# Fitting a nanobody to a Weissella Nudix hydrolase domain

A surface that mixes exposed hydrophobic side chains with charged ones poses a chemical problem: a binder has to cover the greasy parts without stranding polar groups away from water. This site on a Nudix hydrolase domain-containing protein from Weissella was such a surface, with isoleucine, leucine and phenylalanines among aspartates, amides and an arginine. Every structure and binding effect described here was computed, not measured.

Target sequence: MMVMENYFKALREKIGHDEIIMPGVAGVLFDATRTKVLLEKRGDGEVGWSLVAGMQNLGESSVTTIIREFKEEAGIDVAVTALIGVDSNFHHTFPSGDQAQIPMTLYEVKQTGGELRADGDETLSLEFVPLADNPKMYNIQHQLVIDQLQRRAPYGWFF

Starting nanobody (VHH): QVKLEESGGGLVQAGGSLRLSCAASERIPFQFATAWFRQAPGAEREFVAVIISRDGSTYYADSVKGRFTISRDNAKVTVYLQMNNLKREDTAVYFCAVGYNSPDPGNPAQYFYWGQGTQVTVSS

The two are predicted to dock like this:
């Protein structure tokens, strides 16, 4: 579905590269032991691991966003079970030169259906990665999540 | 992952000086702030000072104003706390912490990376 891409493209045509606030949502799916988290390996250069995440589109709630992102990226149905925290002052410049401040709402989710896509996409890889491995995340916003989870920070943190 | 290591603590006579260092394992992004907190036995962590990465602005707890100076050396990824005219009540473990720039810099909940602490003991 191209709705999200069209919205941001249309906005950028009007404002150019100026910094905007782009709300993001990320989800934590634990394995049964709660020692591993489902992560994506990016395949496009200076990459690391990523949480399942995406931008909140016009007309979506953050809950709708993360449910959609798990279906699109991992091929599974999920339900949100908890709010983990918010991280509201991360700033990013995309390769295009577009600038954004990305407030992120972070949810814990559980799988309610579907099967994880087979690991065979040469550009993407989904794995349950142990928190104890201190996985290198592709940006500081996602890295902070892993660091907070590893130290078992109580949910409800607000940065 | 930013790791923080404090150094420079020790025993000092009242009226003396110490300089604490907080070495970060990586360059601190400009949207962050670096703070010093301290904790005496049985007490809550108390804000001491903060420096804002973006513009070098500094803020101090009233109890240390005029005696302590926070500063930085970005080439070495180090933040310093110069402590002058030390008093017995300055005795504590001093912690370095990193978080976003916040309108409430004294709130430890706003900081997401912490060092292990360095002991400062002020004797009479």
């Amino acid at each position: 579905m191209m709705v999200m891409e069209n919205y941001f493209k249309a906005l950028r045509e009007k404002i150019g590269h100026d910094e905007i606030i782009m709300p993001g949502v990320a989800g934590v799916l634990f394995d049964a032991t709660r020692t591993k988290v489902l992560l994506e390996k990016r395949g496009d250069g200076e990459v690391g691991w990523s949480l399942v995440a995406g931008m909140q589109n016009l007309g979506e709630s953050s809950v709708t966003t993360i449910i959609r992102e798990f279906k699109e990226e991992a091929g599974i149905d999920v339900a949100v079970t908890a709010l983990i925290g918010v991280d509201s002052n991360f700033h990013h410049t995309f390769p295009s030169g577009d600038q954004a401040q990305i407030p992120m709402t972070l949810y814990e989710v559980k799988q309610t259906g579907g099967e994880l896509r087979a690991d065979g996409d040469e550009t993407l890889s989904l794995e349950f990665v142990p928190l104890a491995d201190n996985p290198k995340m592709y940006n500081i916003q996602h890295q902070l999540v892993i660091d907070q989870l590893q130290r078992r920070a109580p949910y409800g943190w607000f940065f | 992952q930013v790791k923080l290591e404090e150094s420079g603590g020790g025993l000092v006579q009242a009226g003396g000086s110490l300089r604490l260092s907080c070495a970060a394992s990586e360059r601190i992004p400009f949207q962050f702030a670096t703070a010093w907190f301290r904790q005496a036995p049985g007490a809550e962590r108390e804000f001491v000072a903060v420096i804002i990465s973006r513009d070098g602005s500094t803020y101090y707890a009233d109890s240390v104003k005029g005696r302590f100076t926070i500063s930085r050396d970005n080439a070495k990824v180090t933040v310093y706390l110069q402590m002058n005219n030390l008093k017995r009540e300055d005795t504590a473990v001093y912690f370095c912490a990193v978080g976003y720039n916040s309108p409430d810099p004294g709130n430890p909940a706003q900081y997401f990376y912490w060092g292990q602490g360095t002991q400062v003991t002020v004797s009479s």

Residues were numbered sequentially along each chain, without an antibody numbering scheme. In the starting model, the binder's third complementarity-determining loop (CDR3) met the target through Tyr100, Gln110, Phe112 and Tyr113, joined by Phe32 of CDR1 and the framework residue Gln1. Each trial made one binder substitution in the incumbent, the best design up to that point.

## CDR3 and the target's aspartates

In trial 1, p.Tyr100Val underperformed the starting design in silico. The tyrosine had hydrogen-bonded to target Asp87 and packed against Asp87, Asn89 and Phe159, whereas the valine variant could not be placed reliably. A short, branched side chain probably could not span that patch, and tyrosine stayed.

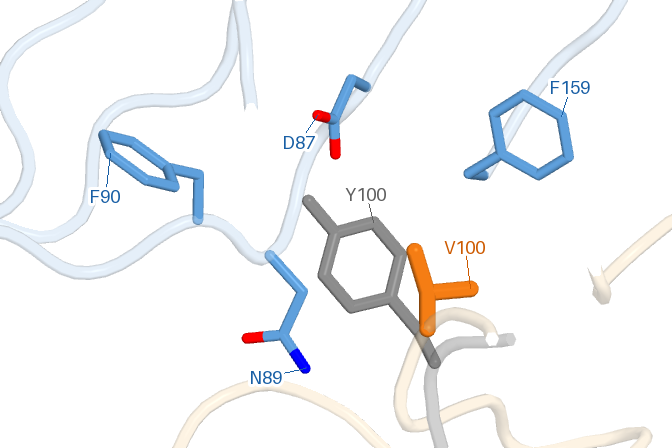
The substitution p.Tyr100Val, with the old side chain gray, the new one orange, and target Asp87, Asn89, Phe90 and Phe159 blue. Dashes in these pictures mark polar contacts in a single prediction; the discussion ignores those that don't recur across predictions.

Predicted affinity was lower with p.Tyr113Glu in trial 2, so it was discarded. Binder Tyr113 had rested against target Asp147 and hydrogen-bonded to it. Glutamate may have been repelled by that carboxylate, although no dependable binding geometry emerged to check this.

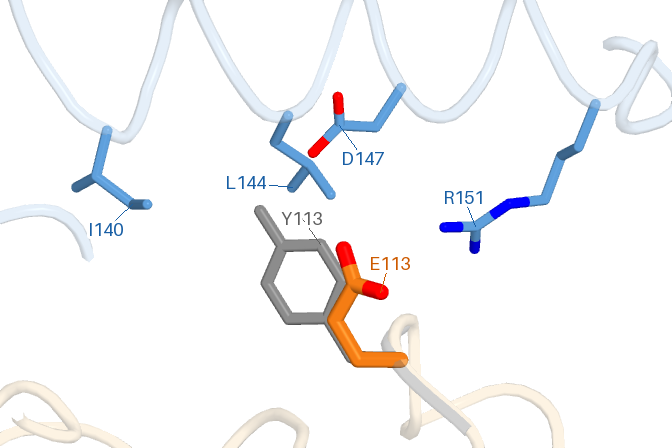
The p.Tyr113Glu variant laid onto the earlier design's pose, with target Ile140, Leu144, Asp147 and Arg151.

## The CDR1 edge

Trial 3, p.Pro29Asn, outperformed the incumbent in silico and replaced it. Proline had made no lasting target contact, but asparagine lay against target Ile140. Elsewhere, binder Gln31 gained a hydrogen bond to the backbone of target His91, while binder Ala109 and Tyr113 settled onto target Phe158 and Leu144, respectively. Proline restricts the backbone, so its removal may have let the loop seat differently.

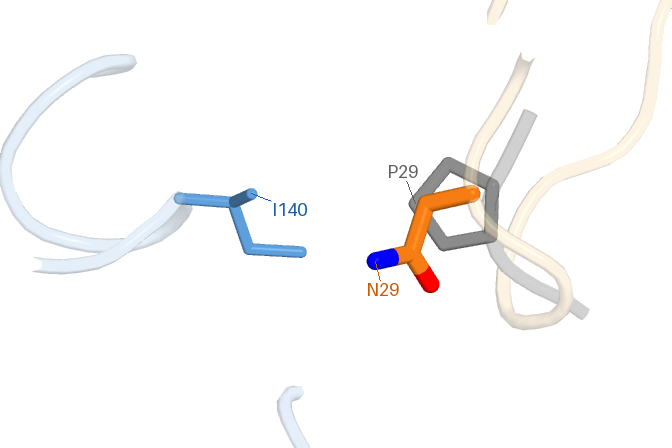
The substitution p.Pro29Asn beside target Ile140.

With p.Phe30Ser in trial 4, predicted affinity was higher, and the serine was carried forward. Neither residue touched the target consistently, so the contacts did not explain the gain.

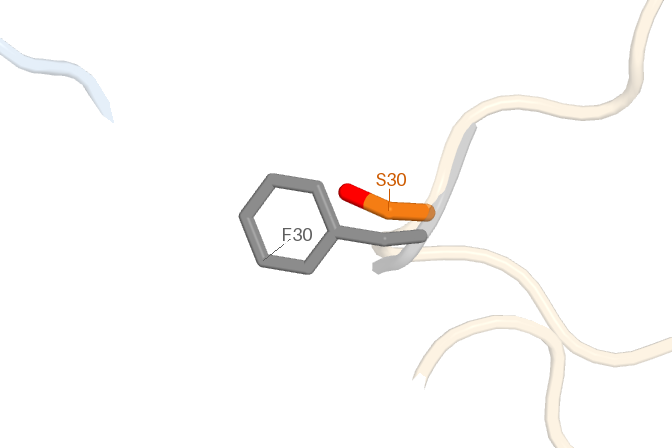
The substitution p.Phe30Ser, with no target residue near enough to draw.

## Polar and aromatic contacts across CDR3 and CDR1

Trial 5, p.Asn101Asp, left predicted affinity about the same and was not adopted. Both CDR3 residues hydrogen-bonded to target Asn89 through their own backbone, which plausibly made the side chain's charge unimportant.

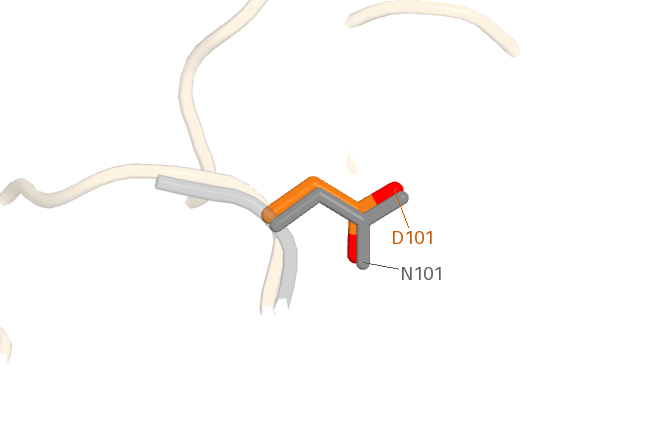
The substitution p.Asn101Asp, with no target residue within drawing range.

In trial 6, p.Phe112Tyr underperformed in silico by a wide margin, and phenylalanine remained. Either ring lay against target Leu144 and Phe159, but the variant lost the contacts of binder Ala109 and Gln110 with target Phe158. A hydroxyl is costly to bury among hydrophobic groups, and accommodating it may have shifted the loop.

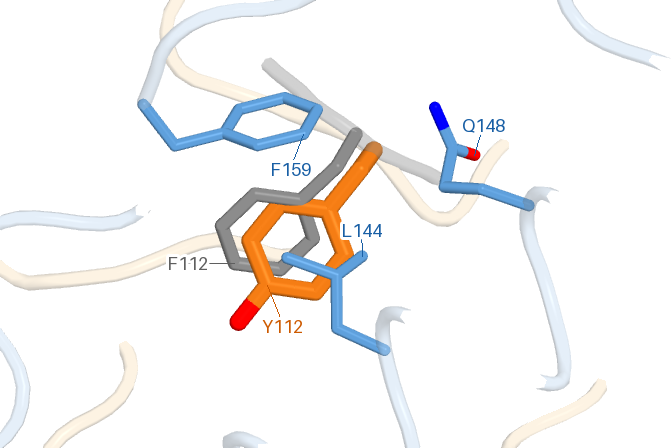
The substitution p.Phe112Tyr among target Leu144, Gln148 and Phe159.

Predicted affinity was far lower for p.Gln31Tyr in trial 7, which was rejected. Tyrosine still touched target His91 but lacked glutamine's hydrogen bond to its backbone. Binder Phe32, Asn101 and Ala109 also lost their respective contacts with target Ile140, Asn89 and Phe158. The slim, flexible amide apparently suited this CDR1 position better than a bulky ring.

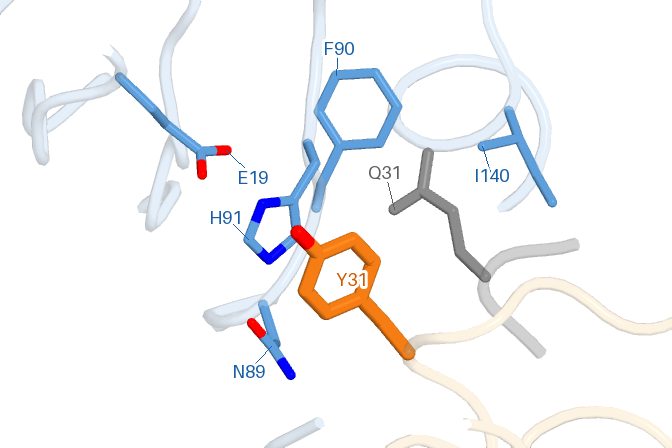
The substitution p.Gln31Tyr with target Glu19, Asn89, Phe90, His91 and Ile140.

Trial 8, p.Tyr113Asp, greatly underperformed in silico and was dropped. Aspartate formed a salt bridge with target Arg151, which binder Gln1 now also touched, but tyrosine's packing against target Leu144 and Asp147 vanished along with its hydrogen bond. As with glutamate, an acid near Asp147 seemed a poor exchange for the ring, even with a new ion pair.

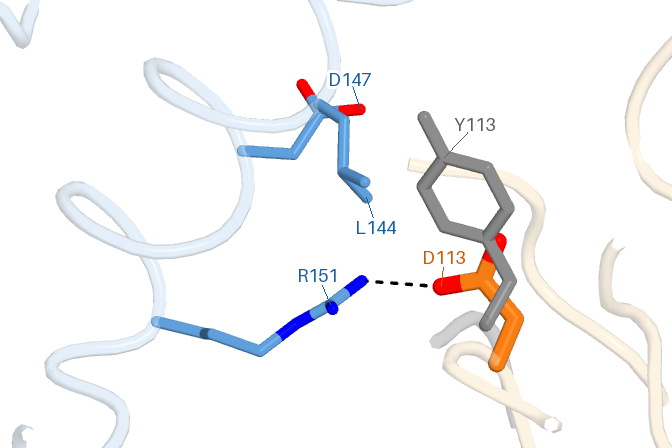
The substitution p.Tyr113Asp with target Leu144, Asp147 and Arg151.

The p.Tyr100Trp variant of trial 9 outperformed the incumbent in silico and took its place. Tryptophan gave up the hydrogen bond to target Asp87, kept the packing against Asp87, Asn89, Phe90 and Phe159, and reached Ile140 as well. The backbone of binder Phe112 gained a hydrogen bond to target Gln148, while binder Tyr113 left target Leu144. The larger indole ring probably covered enough hydrophobic surface to repay those losses.

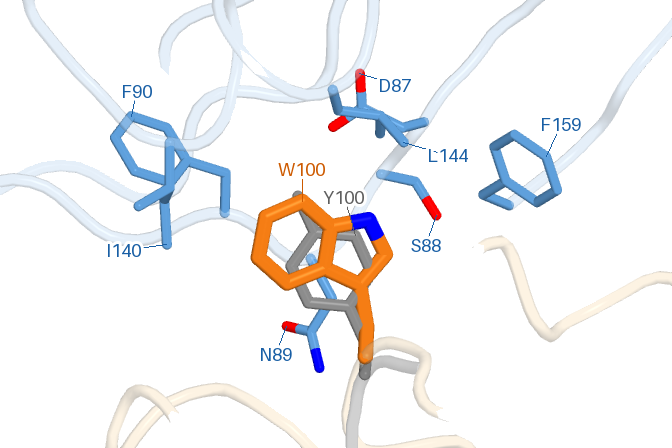
The substitution p.Tyr100Trp amid target residues including Asp87, Asn89, Phe90, Ile140 and Phe159.

In trial 10, p.Trp100Asn gave much lower predicted affinity, so tryptophan stayed. The indole had stretched from target Asp87 to Ile140 and Phe159, but with asparagine no trustworthy complex was modelled. Together with valine, this suggested that a small side chain fell short here whether polar or hydrophobic.

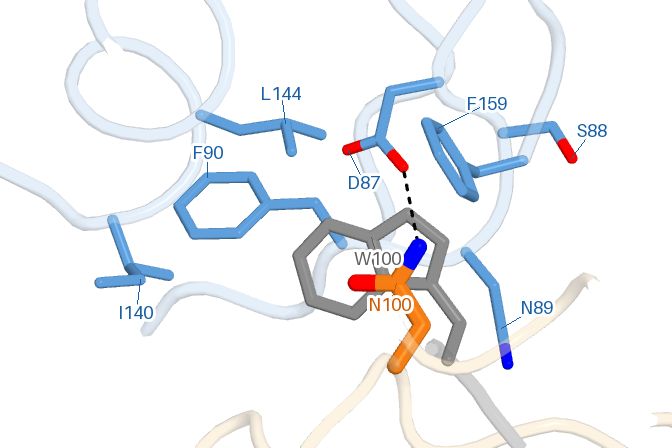
The substitution p.Trp100Asn amid target residues including Asp87, Asn89, Phe90, Ile140 and Phe159.

## The CDR2 flank

Predicted affinity was essentially unchanged by p.Arg54Ser in trial 11, and arginine was retained. Neither side chain engaged the target steadily, consistent with a position outside the interface.

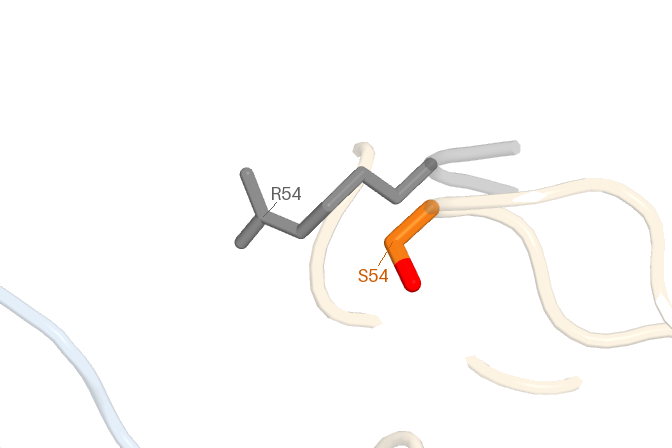
The substitution p.Arg54Ser, with no target residue close enough to show.

## Along the target's terminal strand and nearby helix

Trial 12, p.Gln110Phe, underperformed heavily in silico and was set aside. Glutamine had hydrogen-bonded to the backbone of target Phe158, whereas phenylalanine only grazed target Phe159. Despite the aromatic neighbours, this position's partner was a polar backbone group, which a phenyl ring presumably could not satisfy.

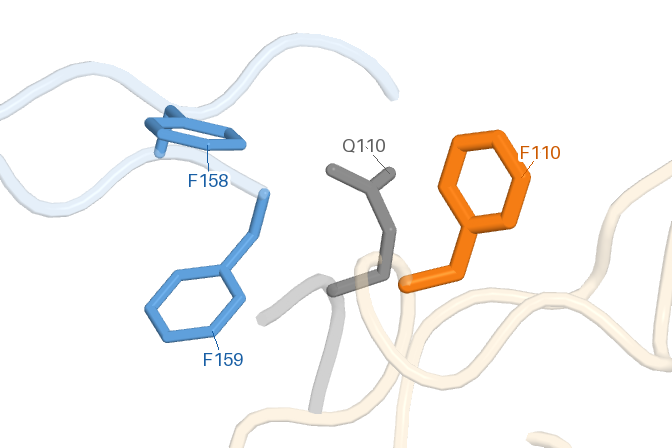
The substitution p.Gln110Phe beside target Phe158 and Phe159.

For p.Gln110Glu in trial 13, predicted affinity was lower, and the incumbent stood. Glutamate made no persistent target contact, and binder Trp100 lost touch with target Ile140. Although similar in shape to glutamine, charged glutamate cannot donate a side-chain hydrogen bond, which may be what the backbone of target Phe158 required.

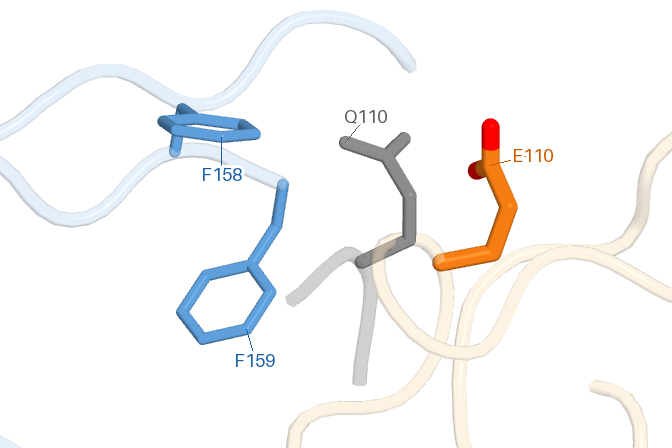
The substitution p.Gln110Glu beside target Phe158 and Phe159.

In trial 14, p.Tyr113His gave far lower predicted affinity and was not kept. Tyrosine had both touched and hydrogen-bonded to target Asp147, while the histidine variant's placement was uncertain. Aromaticity alone seemed insufficient: like both acids, histidine lacked the reach of tyrosine's hydroxyl.

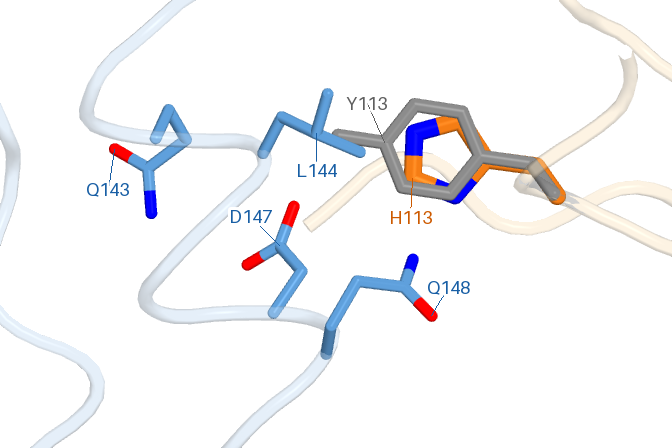
The p.Tyr113His variant laid onto the earlier design's pose, with target Gln143, Leu144, Asp147 and Gln148.

The CDR1 substitution p.Phe32Leu underperformed in silico in trial 15, leaving phenylalanine in place. Leucine still met target Ile140, but hydrogen bonds were lost between binder Gln110 and target Phe158, and between binder Phe112 and target Gln148. The flat ring may have helped position CDR3 as well as covering Ile140.

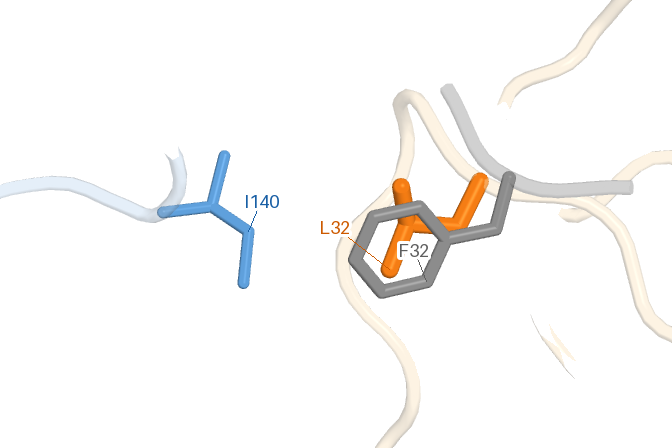
The substitution p.Phe32Leu beside target Ile140.

Much lower predicted affinity followed p.Phe112Gln in trial 16, and it was discarded. Glutamine remained against target Leu144 and Phe159. Binder Trp100 gained a hydrogen bond to target Asp87 but left Phe159, and binder Gln110 lost its bond to the target backbone. As with tyrosine, added polarity appeared to suit this hydrophobic patch poorly.

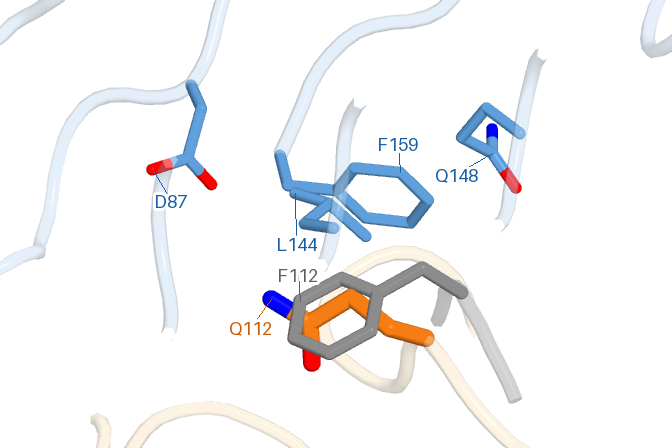
The substitution p.Phe112Gln with target Asp87, Leu144, Gln148 and Phe159.

Trial 17, p.Asn107Val, roughly matched the incumbent in silico and was not carried forward. This CDR3 asparagine had only brushed target Phe158, and valine made no stable contact. Binder Gln110's hydrogen bond also disappeared at no evident cost, a caution against explaining an outcome by one modelled bond.

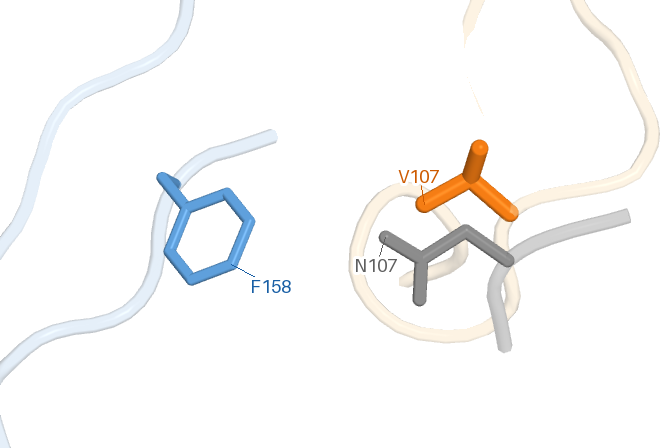
The substitution p.Asn107Val near target Phe158.

In trial 18, p.Gln110Leu underperformed sharply in silico, so glutamine stayed. Leucine found no steady contact to replace the bond to target Phe158, and binder Phe112 lost its backbone bond to target Gln148. All three replacements pointed to a preference for the amide, although trial 17 suggested that its hydrogen bond was not the whole reason.

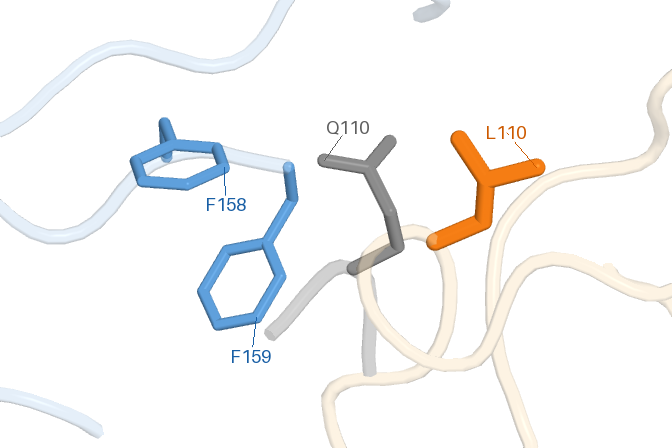
The substitution p.Gln110Leu beside target Phe158 and Phe159.

## The whole interface

The best design combined p.Pro29Asn, p.Phe30Ser and p.Tyr100Trp. Its predicted affinity was far higher than that of the starting nanobody, and its interface was modelled with moderate confidence.

Final sequence: QVKLEESGGGLVQAGGSLRLSCAASERINSQFATAWFRQAPGAEREFVAVIISRDGSTYYADSVKGRFTISRDNAKVTVYLQMNNLKREDTAVYFCAVGWNSPDPGNPAQYFYWGQGTQVTVSS

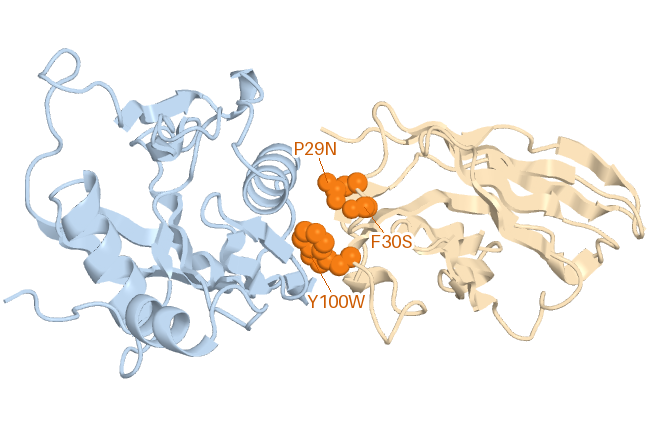
The final complex, with the target pale blue, the binder pale orange and the side chains that differ from the start as orange spheres.

The predictions favored a binder built around aromatic side chains: Trp100 spanning target Asp87, Asn89, Phe90, Ile140 and Phe159; nonpolar Phe112 on target Leu144 and Phe159; Phe32 on target Ile140; and Tyr113 hydrogen-bonding to target Asp147. Around these, they favored neutral amides, with binder Gln31 and Gln110 reaching the target backbone at His91 and Phe158, and binder Asn29 beside target Ile140. Serine was preferred to phenylalanine at binder position 30 for unclear reasons, while positions 54, 101 and 107 each tolerated the one change tried.

The binder changes to avoid, on these predictions, were small side chains at 100, added polarity at 112, acids or histidine at 113, hydrophobic or acidic residues at 110, tyrosine at 31 and leucine at 32.